Designing a nanobody against papillomavirus protein E6

The target was protein E6 from Papillomaviridae: MWKIQQFLPHLMENLFPTGLRDYCSYFDIPFFDLKLPCIFCKNICNLVDLAQFFEKKLCIVWRQHVAHACCEKCLTLCARYGSEHHCVCSVKAENLHGLIRQPLQNILLRCNYCFRVLTASEKVDLVTGGRYCWLVRGHWRAICSLCATKEL

The starting nanobody, numbered sequentially like the target, was: EVQLVESGGGLVQPGGSLRLSCAASGFTFSSYDNIHWVRRAPGKGEELVARIKIKNGRTYYADSVKGRFTISADISKNTAYLQMNSLRVEDTAVYYCARPSYEYDSSGILPAFAHWGQGTLVTVSS

In silico complex, binder last:
């Protein structure tokens, strides 16, 4: 008996991929043919937006059976909004491992401005530079090397 | 008739292993297929456990099973497998094999139907 209809909208979306590479593989869509709207502005993300989305290891959001990514402009705005309105606390990077009881190398840090995941060397630089980390919406943030040099 | 038939469920102690099978009959898995294992535990909704894309063998695993479960497919036998190792009590569920069918257009992915098996019960208890 294969005719059991268990196609509930939420079940359908639970089966769908949330990684961009997985999305392309799942639906047999070449990366350069992707037409994913931004979850915030609804404009179709361009290839630079999608490449940045992929490199930052961001997840596709499924709403009403439509896959959404996020354009770079909206991502930057969301990062800033979160840091300004949803920051709970700050701590020096040298103390973060003791606070959450994990080695710094195992702690995911995203940039406050561009959302890029900080590398291990950038995390060490935070500690040696006496820099701060911020808790924003349950996730730890810092400032990546690139954004630090841009004086943002 | 187009069918997916799960087998290999049963009672096992924590730390044990089971291998589930999902055999297709009435059709042959195509390179465009994604074969899924979905489980339903009491008090929880459906959870995608694992998925494999036939064309390139690309897999996905839920965080709760990553490192313990392995999905595979043997196209010559028209069968997908879920190897479950280091089983825990919270893995107790009915496991379903699913092969969704989708249509794609400019507005997005259109819902279709899925072939589901009847499910196979996995019970992990001491």
């Amino acid at each position: 008996m294969w005719k059991i209809q268990q196609f509930l909208p939420h079940l359908m979306e639970n089966l769908f991929p949330t990684g961009l590479r997985d999305y392309c593989s799942y639906f047999d869509i070449p990366f350069f043919d992707l037409k994913l709207p931004c979850i915030f502005c609804k404009n179709i993300c361009n290839l630079v937006d999608l490449a940045q989305f992929f490199e930052k290891k961001l997840c596709i959001v499924w709403r009403q059976h439509v896959a959404h990514a996020c354009c770079e402009k909206c991502l930057t705005l969301c990062a800033r909004y979160g840091s300004e309105h949803h920051c709970v606390c700050s701590v020096k990077a040298e103390n973060l491992h003791g606070l959450i009881r994990q080695p710094l190398q195992n702690i995911l840090l995203r940039c406050n401005y561009c959302f890029r995941v900080l590398t291990a060397s950038e995390k060490v630089d935070l500690v040696t530079g006496g820099r701060y980390c911020w808790l924003v919406r349950g996730h730890w943030r810092a400032i990546c090397s690139l954004c630090a040099t841009k004086e943002l | 008739e187009v069918q997916l038939v799960e087998s290999g469920g049963g009672l096992v102690q924590p730390g044990g292993s089971l291998r589930l099978s999902c055999a297709a009959s009435g059709f042959t898995f195509s390179s465009y297929d994604n074969i899924h294992w979905v489980r339903r535990a009491p008090g929880k909704g459906e959870e995608l456990v694992a998925r494999i894309k036939i064309k390139n063998g690309r897999t996905y695993y839920a965080d709760s099973v990553k490192g313990r479960f392995t999905i595979s497919a043997d196209i010559s036998k028209n069968t997908a497998y879920l190897q479950m190792n280091s089983l825990r009590v919270e893995d107790t569920a009915v496991y379903y094999c699913a092969r969704p069918s989708y249509e794609y257009d400019s507005s997005g992915i259109l819902p279709a139907f899925a072939h589901w098996g009847q499910g196979t019960l996995v019970t992990v208890s001491s």

All structures and outcomes here were predicted by computer, and none was measured in an experiment.

The first variant, R58K in CDR2, left the modelled interaction about as strong as in the starting design, which remained the reference. Exchanging the binder's Arg58 for lysine kept a long, positively charged side chain while replacing its guanidinium group with an amine. Neither nanobody could be placed reliably on E6, so no contacts could be assigned to either residue.

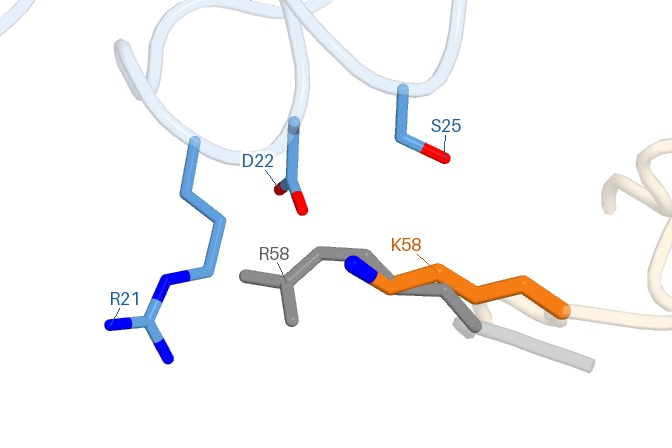
R58K, with the old side chain in gray, the new one in orange and target residues Arg21, Asp22 and Ser25 in blue. Each close-up shows one of several predicted models, with close polar atoms joined by dashes; the description keeps to bonds found in a majority of the models.

With K53R, also in CDR2, the modelled interaction got weaker. Arginine preserved the charge of the binder's Lys53 but spread it over a larger, flatter group. The binding geometry was uncertain both before and after the change, so contacts could not explain the loss. Lys53 stayed.

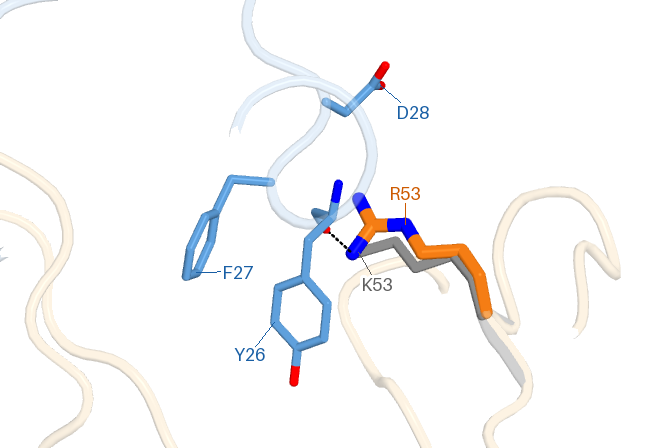
K53R near target residues Tyr26, Phe27 and Asp28, with the old binder superimposed on the new pose.

Y102M in CDR3 weakened the modelled interaction. The binder gave up the aromatic ring and hydroxyl of Tyr102 for a flexible, sulfur-containing chain. The ring may have offered a useful packing surface, but without a dependable structure for either design this was only a guess. The reference kept its tyrosine.

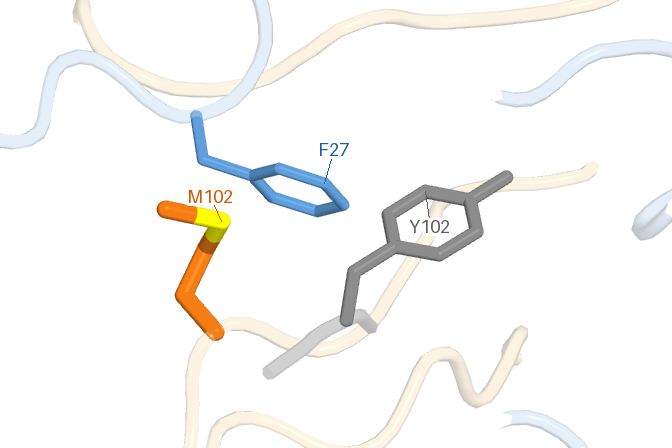
Y102M beside the target's Phe27, with the old binder overlaid on the new pose.

K53L in CDR2 gave a weaker modelled interaction than the reference. Leucine removed the positive charge and put a branched hydrocarbon in its place, and the nanobody's position on E6 remained unresolved. Since arginine had also done worse here, charge alone seemed insufficient, and the slender shape or amine tip of lysine may have mattered too. The change was dropped.

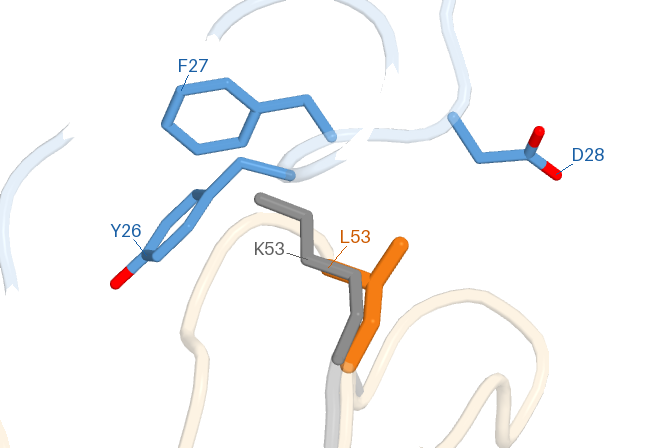
K53L with target residues Tyr26, Phe27 and Asp28, the old binder aligned to the new pose.

The modelled interaction got weaker with R58T in CDR2. Threonine is short, uncharged and branched close to the backbone. Because lysine had been tolerated in place of the binder's Arg58, the position appeared to prefer length, positive charge or both, although there was no trustworthy pose in which to identify a partner. The starting design was still the reference.

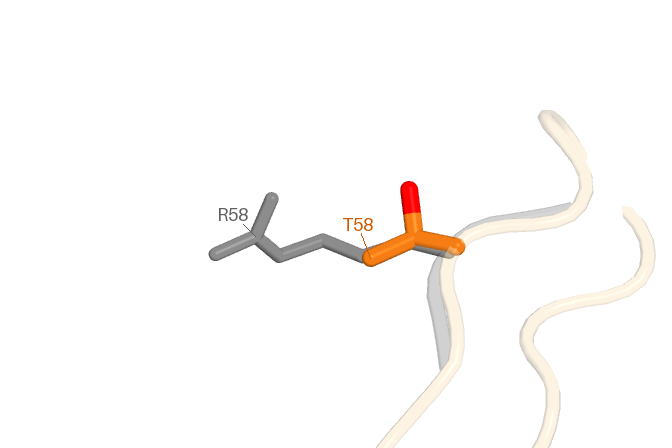
R58T, with the old binder superimposed on the new pose and no target residue near enough to draw.

P111V in CDR3 made the modelled interaction much stronger, and this variant became the reference. The nanobody now took up a well-defined position on E6. Its Val111 only grazed the target's His65 and Val66, so the new side chain's contacts hardly accounted for so large a gain. A plausible cause was the removal of proline, whose ring restricts the backbone and leaves it without an amide hydrogen. Freed of that constraint, the loop may have been able to fit neighbouring residues against the target.

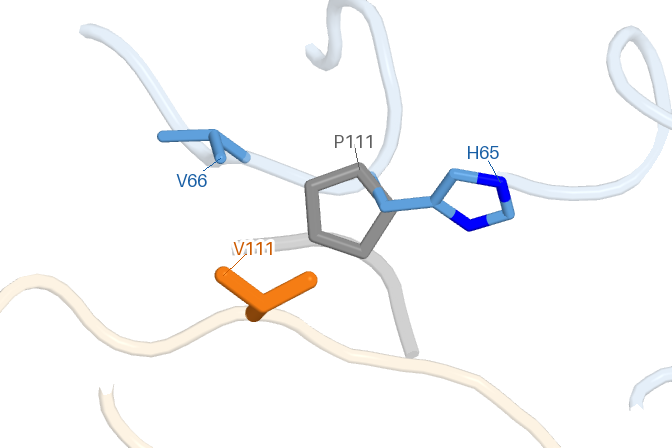
P111V beside target residues His65 and Val66, with the old binder overlaid on the new pose.

Y104W in CDR3 made no appreciable difference to the modelled interaction. The binder's Tyr104 had only brushed the target's Ile29, whereas the larger tryptophan rested against it. Elsewhere, binder Ala98 came into contact with target Leu15. The added hydrophobic contact brought no clear benefit, and the change was not carried forward.

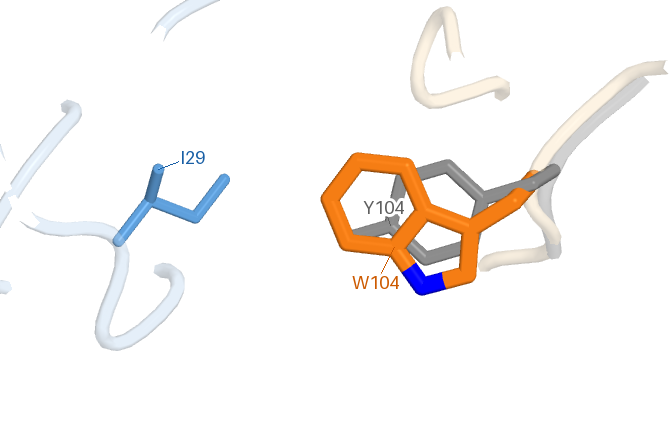
Y104W next to the target's Ile29.

After V111Q in CDR3, the modelled interaction was essentially unchanged. Glutamine lay against the target's Val66 more fully than valine had, and the binder's Phe113 gained a contact with target His65. That a longer, polar residue served as well as a small hydrophobic one supported the idea that the earlier gain came from losing proline. Val111 remained in the reference.

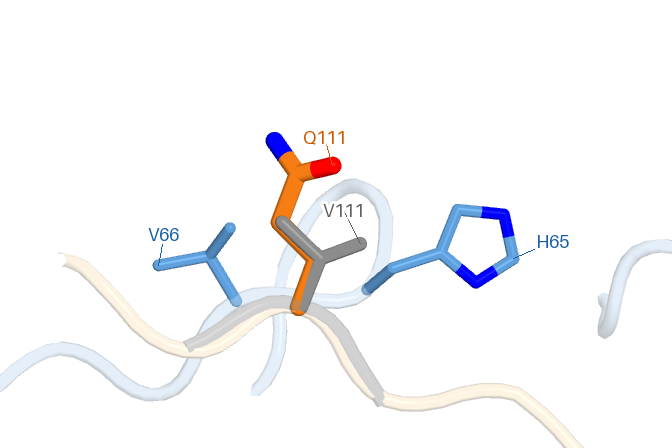
V111Q with target residues His65 and Val66.

P100W in CDR3 led to a weaker modelled interaction. The binder's Pro100 had sat against the target's Phe16 and Tyr26. Tryptophan kept Tyr26 and reached Met12 and Leu15, but gave up Phe16. Other parts of the binder also let go: Asn34 lost its hydrogen bond to the backbone of target Tyr26, His36 lost its packing against the same residue, and Ile109 came away from target Val66. The bulky indole probably crowded a space suited to something smaller, and it was not kept.

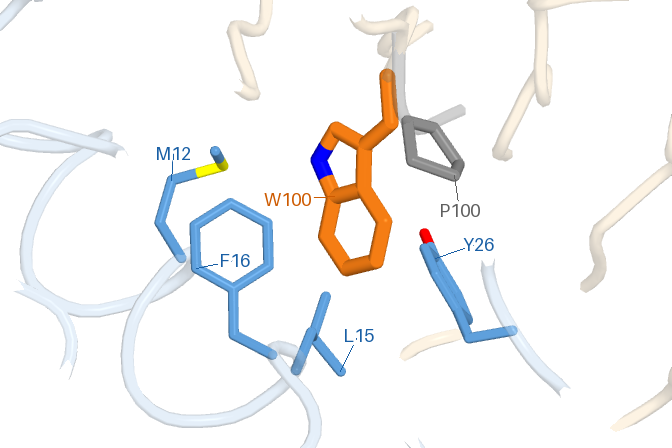
P100W among target residues Met12, Leu15, Phe16 and Tyr26.

With L110Y in CDR3, the modelled interaction became much weaker. The binder's Leu110 had rested on the ring of target Phe27, a natural pairing of nonpolar groups. With tyrosine there, the complex could no longer be predicted with confidence. The longer, rigid side chain and its hydroxyl presumably did not fit where leucine had, and the reference retained Leu110.

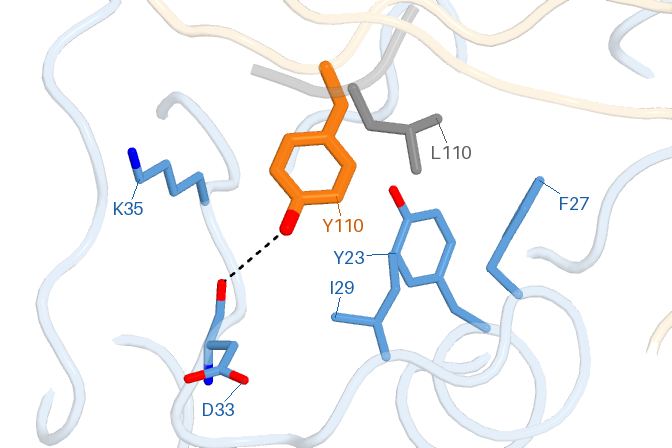
L110Y with target residues Tyr23, Phe27, Ile29, Asp33 and Lys35.

A112F in CDR3 greatly weakened the modelled interaction. The methyl group of the binder's Ala112 had nestled against the target's Phe16 and Trp62, while its backbone formed hydrogen bonds with both the backbone and the side chain of target His65. The phenylalanine variant had no reliable placement. Backbone hydrogen bonds require the chains to approach closely, so a large ring likely held them apart, however suitable its aromatic neighbours looked. Ala112 was kept.

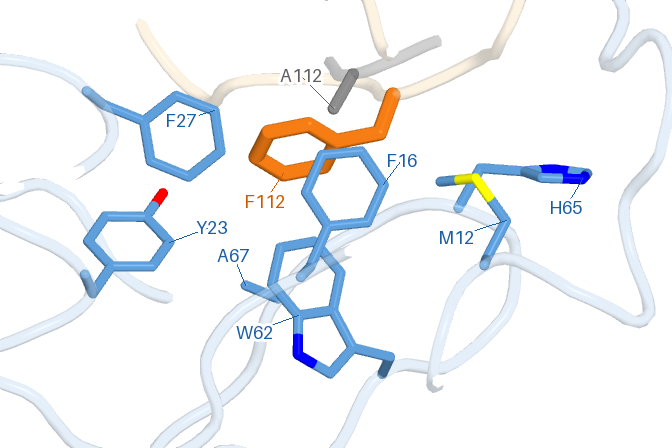
A112F with surrounding target residues, including Phe16, Trp62 and His65.

The modelled interaction got stronger with N34H in CDR1, which joined P111V in the reference. The binder's Asn34 had lain against target Tyr26 and hydrogen-bonded to its backbone, and histidine kept only the packing. Binder Ala98 gained contact with target Leu15, but binder Lys53 lost a hydrogen bond to the Tyr26 backbone and binder Lys55 lost a salt bridge to target Asp28. The flat imidazole may have suited the tyrosine ring better than an amide did, though with these polar losses the contacts did not fully explain the gain.

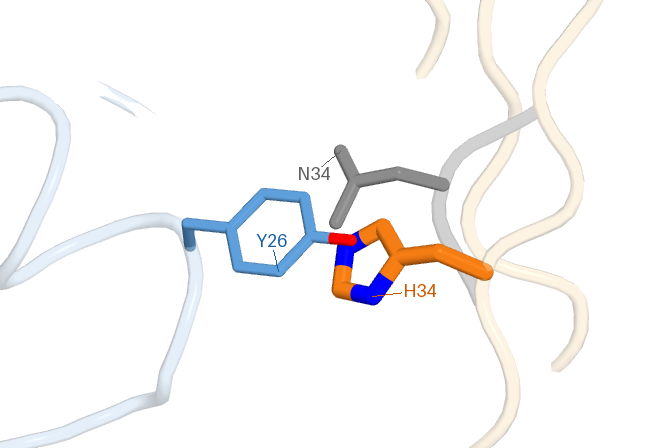
N34H beside the target's Tyr26.

P100A in CDR3 strengthened the modelled interaction and was carried into the reference. The binder's Pro100 had by now been contacting target Leu15 and Phe16, and alanine retained only Phe16. Farther away, the nanobody's framework residues Arg40 and Glu46 gained hydrogen bonds to the backbones of target Pro9 and Leu11, respectively, and the salt bridge from binder Lys55 to target Asp28 returned. The binder's His36 and Arg51 lost their contacts with target Tyr26. Taken with the tryptophan result, this suggested that a small residue without proline's rigidity let the wider surface settle more favorably.

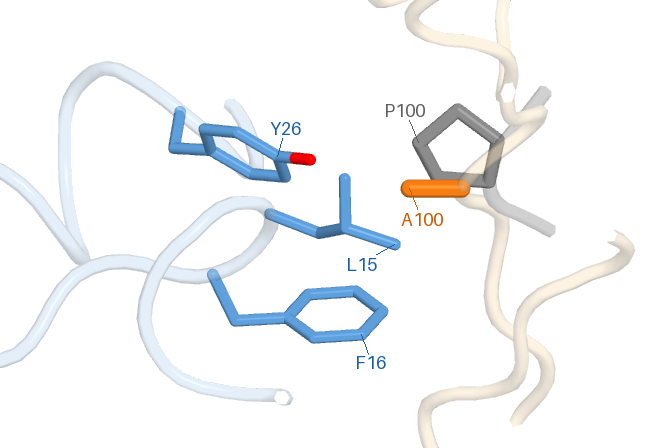
P100A with target residues Leu15, Phe16 and Tyr26.

G108E in CDR3 left the modelled interaction about where it was. The binder's Gly108 had made only glancing contact with target Lys35, and glutamate did no more. The opposite charges formed no salt bridge, perhaps because both flexible side chains could remain in water. The reference kept glycine.

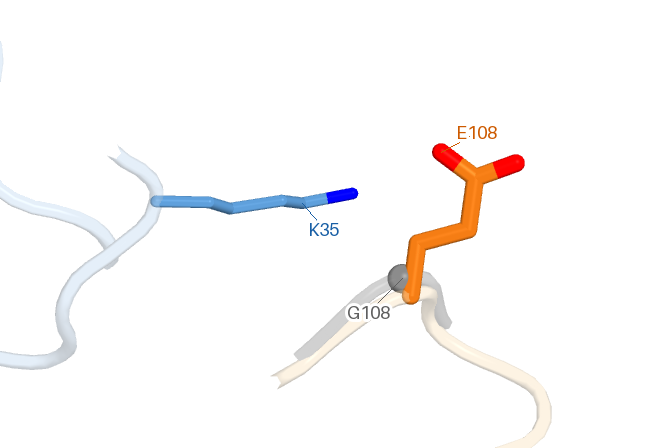
G108E near the target's Lys35.

L110W in CDR3 produced a far weaker modelled interaction. Where the binder's Leu110 had met target Phe27, tryptophan lay against Ile29 instead, and the nanobody moved on E6. Binder Tyr102 gained a hydrogen bond to the backbone of target Phe27, and binder Trp116 reached target Leu11. However, the binder's Arg40 lost its bond to target Pro9, and its Glu46 lost both hydrogen bonding and packing with target His10. As with tyrosine, a large aromatic side chain seemed unable to take leucine's place, and the change was discarded.

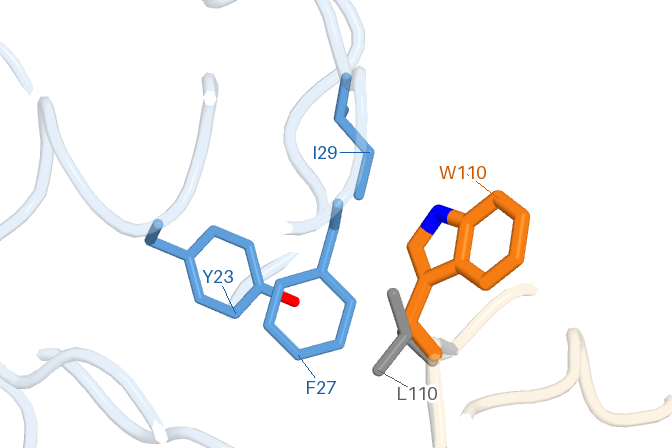
L110W with target residues Tyr23, Phe27 and Ile29.

The best design overall was N34H+P100A+P111V, with a confidently predicted interface and a much stronger modelled interaction than the start: EVQLVESGGGLVQPGGSLRLSCAASGFTFSSYDHIHWVRRAPGKGEELVARIKIKNGRTYYADSVKGRFTISADISKNTAYLQMNSLRVEDTAVYYCARASYEYDSSGILVAFAHWGQGTLVTVSS

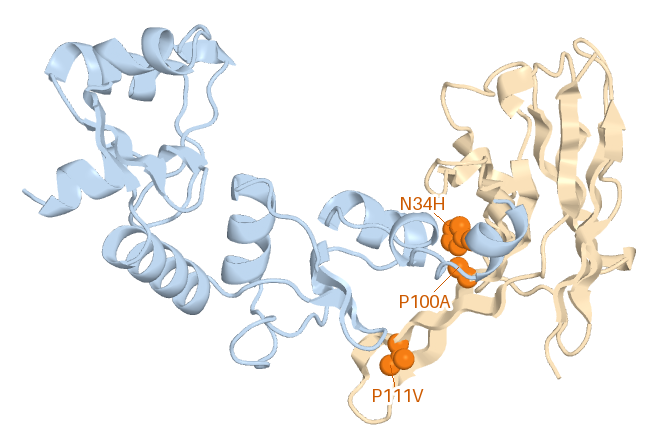
The whole final complex, with E6 in pale blue, the nanobody in pale orange and the side chains changed by N34H+P100A+P111V as orange spheres.

For this surface of E6, the predictions favored a CDR3 that brought compact, nonpolar side chains up to the target's aromatic residues. Binder Ala100 and Ala112 met target Phe16, with Ala112 also contacting Trp62 and bonding through its backbone to His65. Binder Leu110 and Tyr102 shared target Phe27, while binder Ile109 lay against target Lys35 and Val66. Binder position 111 accepted valine or glutamine, and in CDR1 histidine was preferred to asparagine at position 34, against target Tyr26.

Around this core, the favored design used Lys53 and Lys55 to pair with the target's acidic Asp28, and framework Arg40 and Glu46 to hydrogen-bond along the target stretch from Leu8 to Asn14. Its His36, Tyr96, Ala98 and Trp116 covered the patch formed by target His10 and Leu15. Of these binder residues only Lys53 was varied, so the roles of the others rested on the predicted structure alone.

The predictions argued against proline at binder position 111, bulky aromatic residues at 100, 110 and 112, methionine at 102, arginine or leucine at 53, and threonine at 58. They were indifferent to a larger ring at 104 or a negative charge at 108. Above all, they favored a CDR3 relieved of the prolines at 100 and 111, with side chains small enough to let it lie close against E6.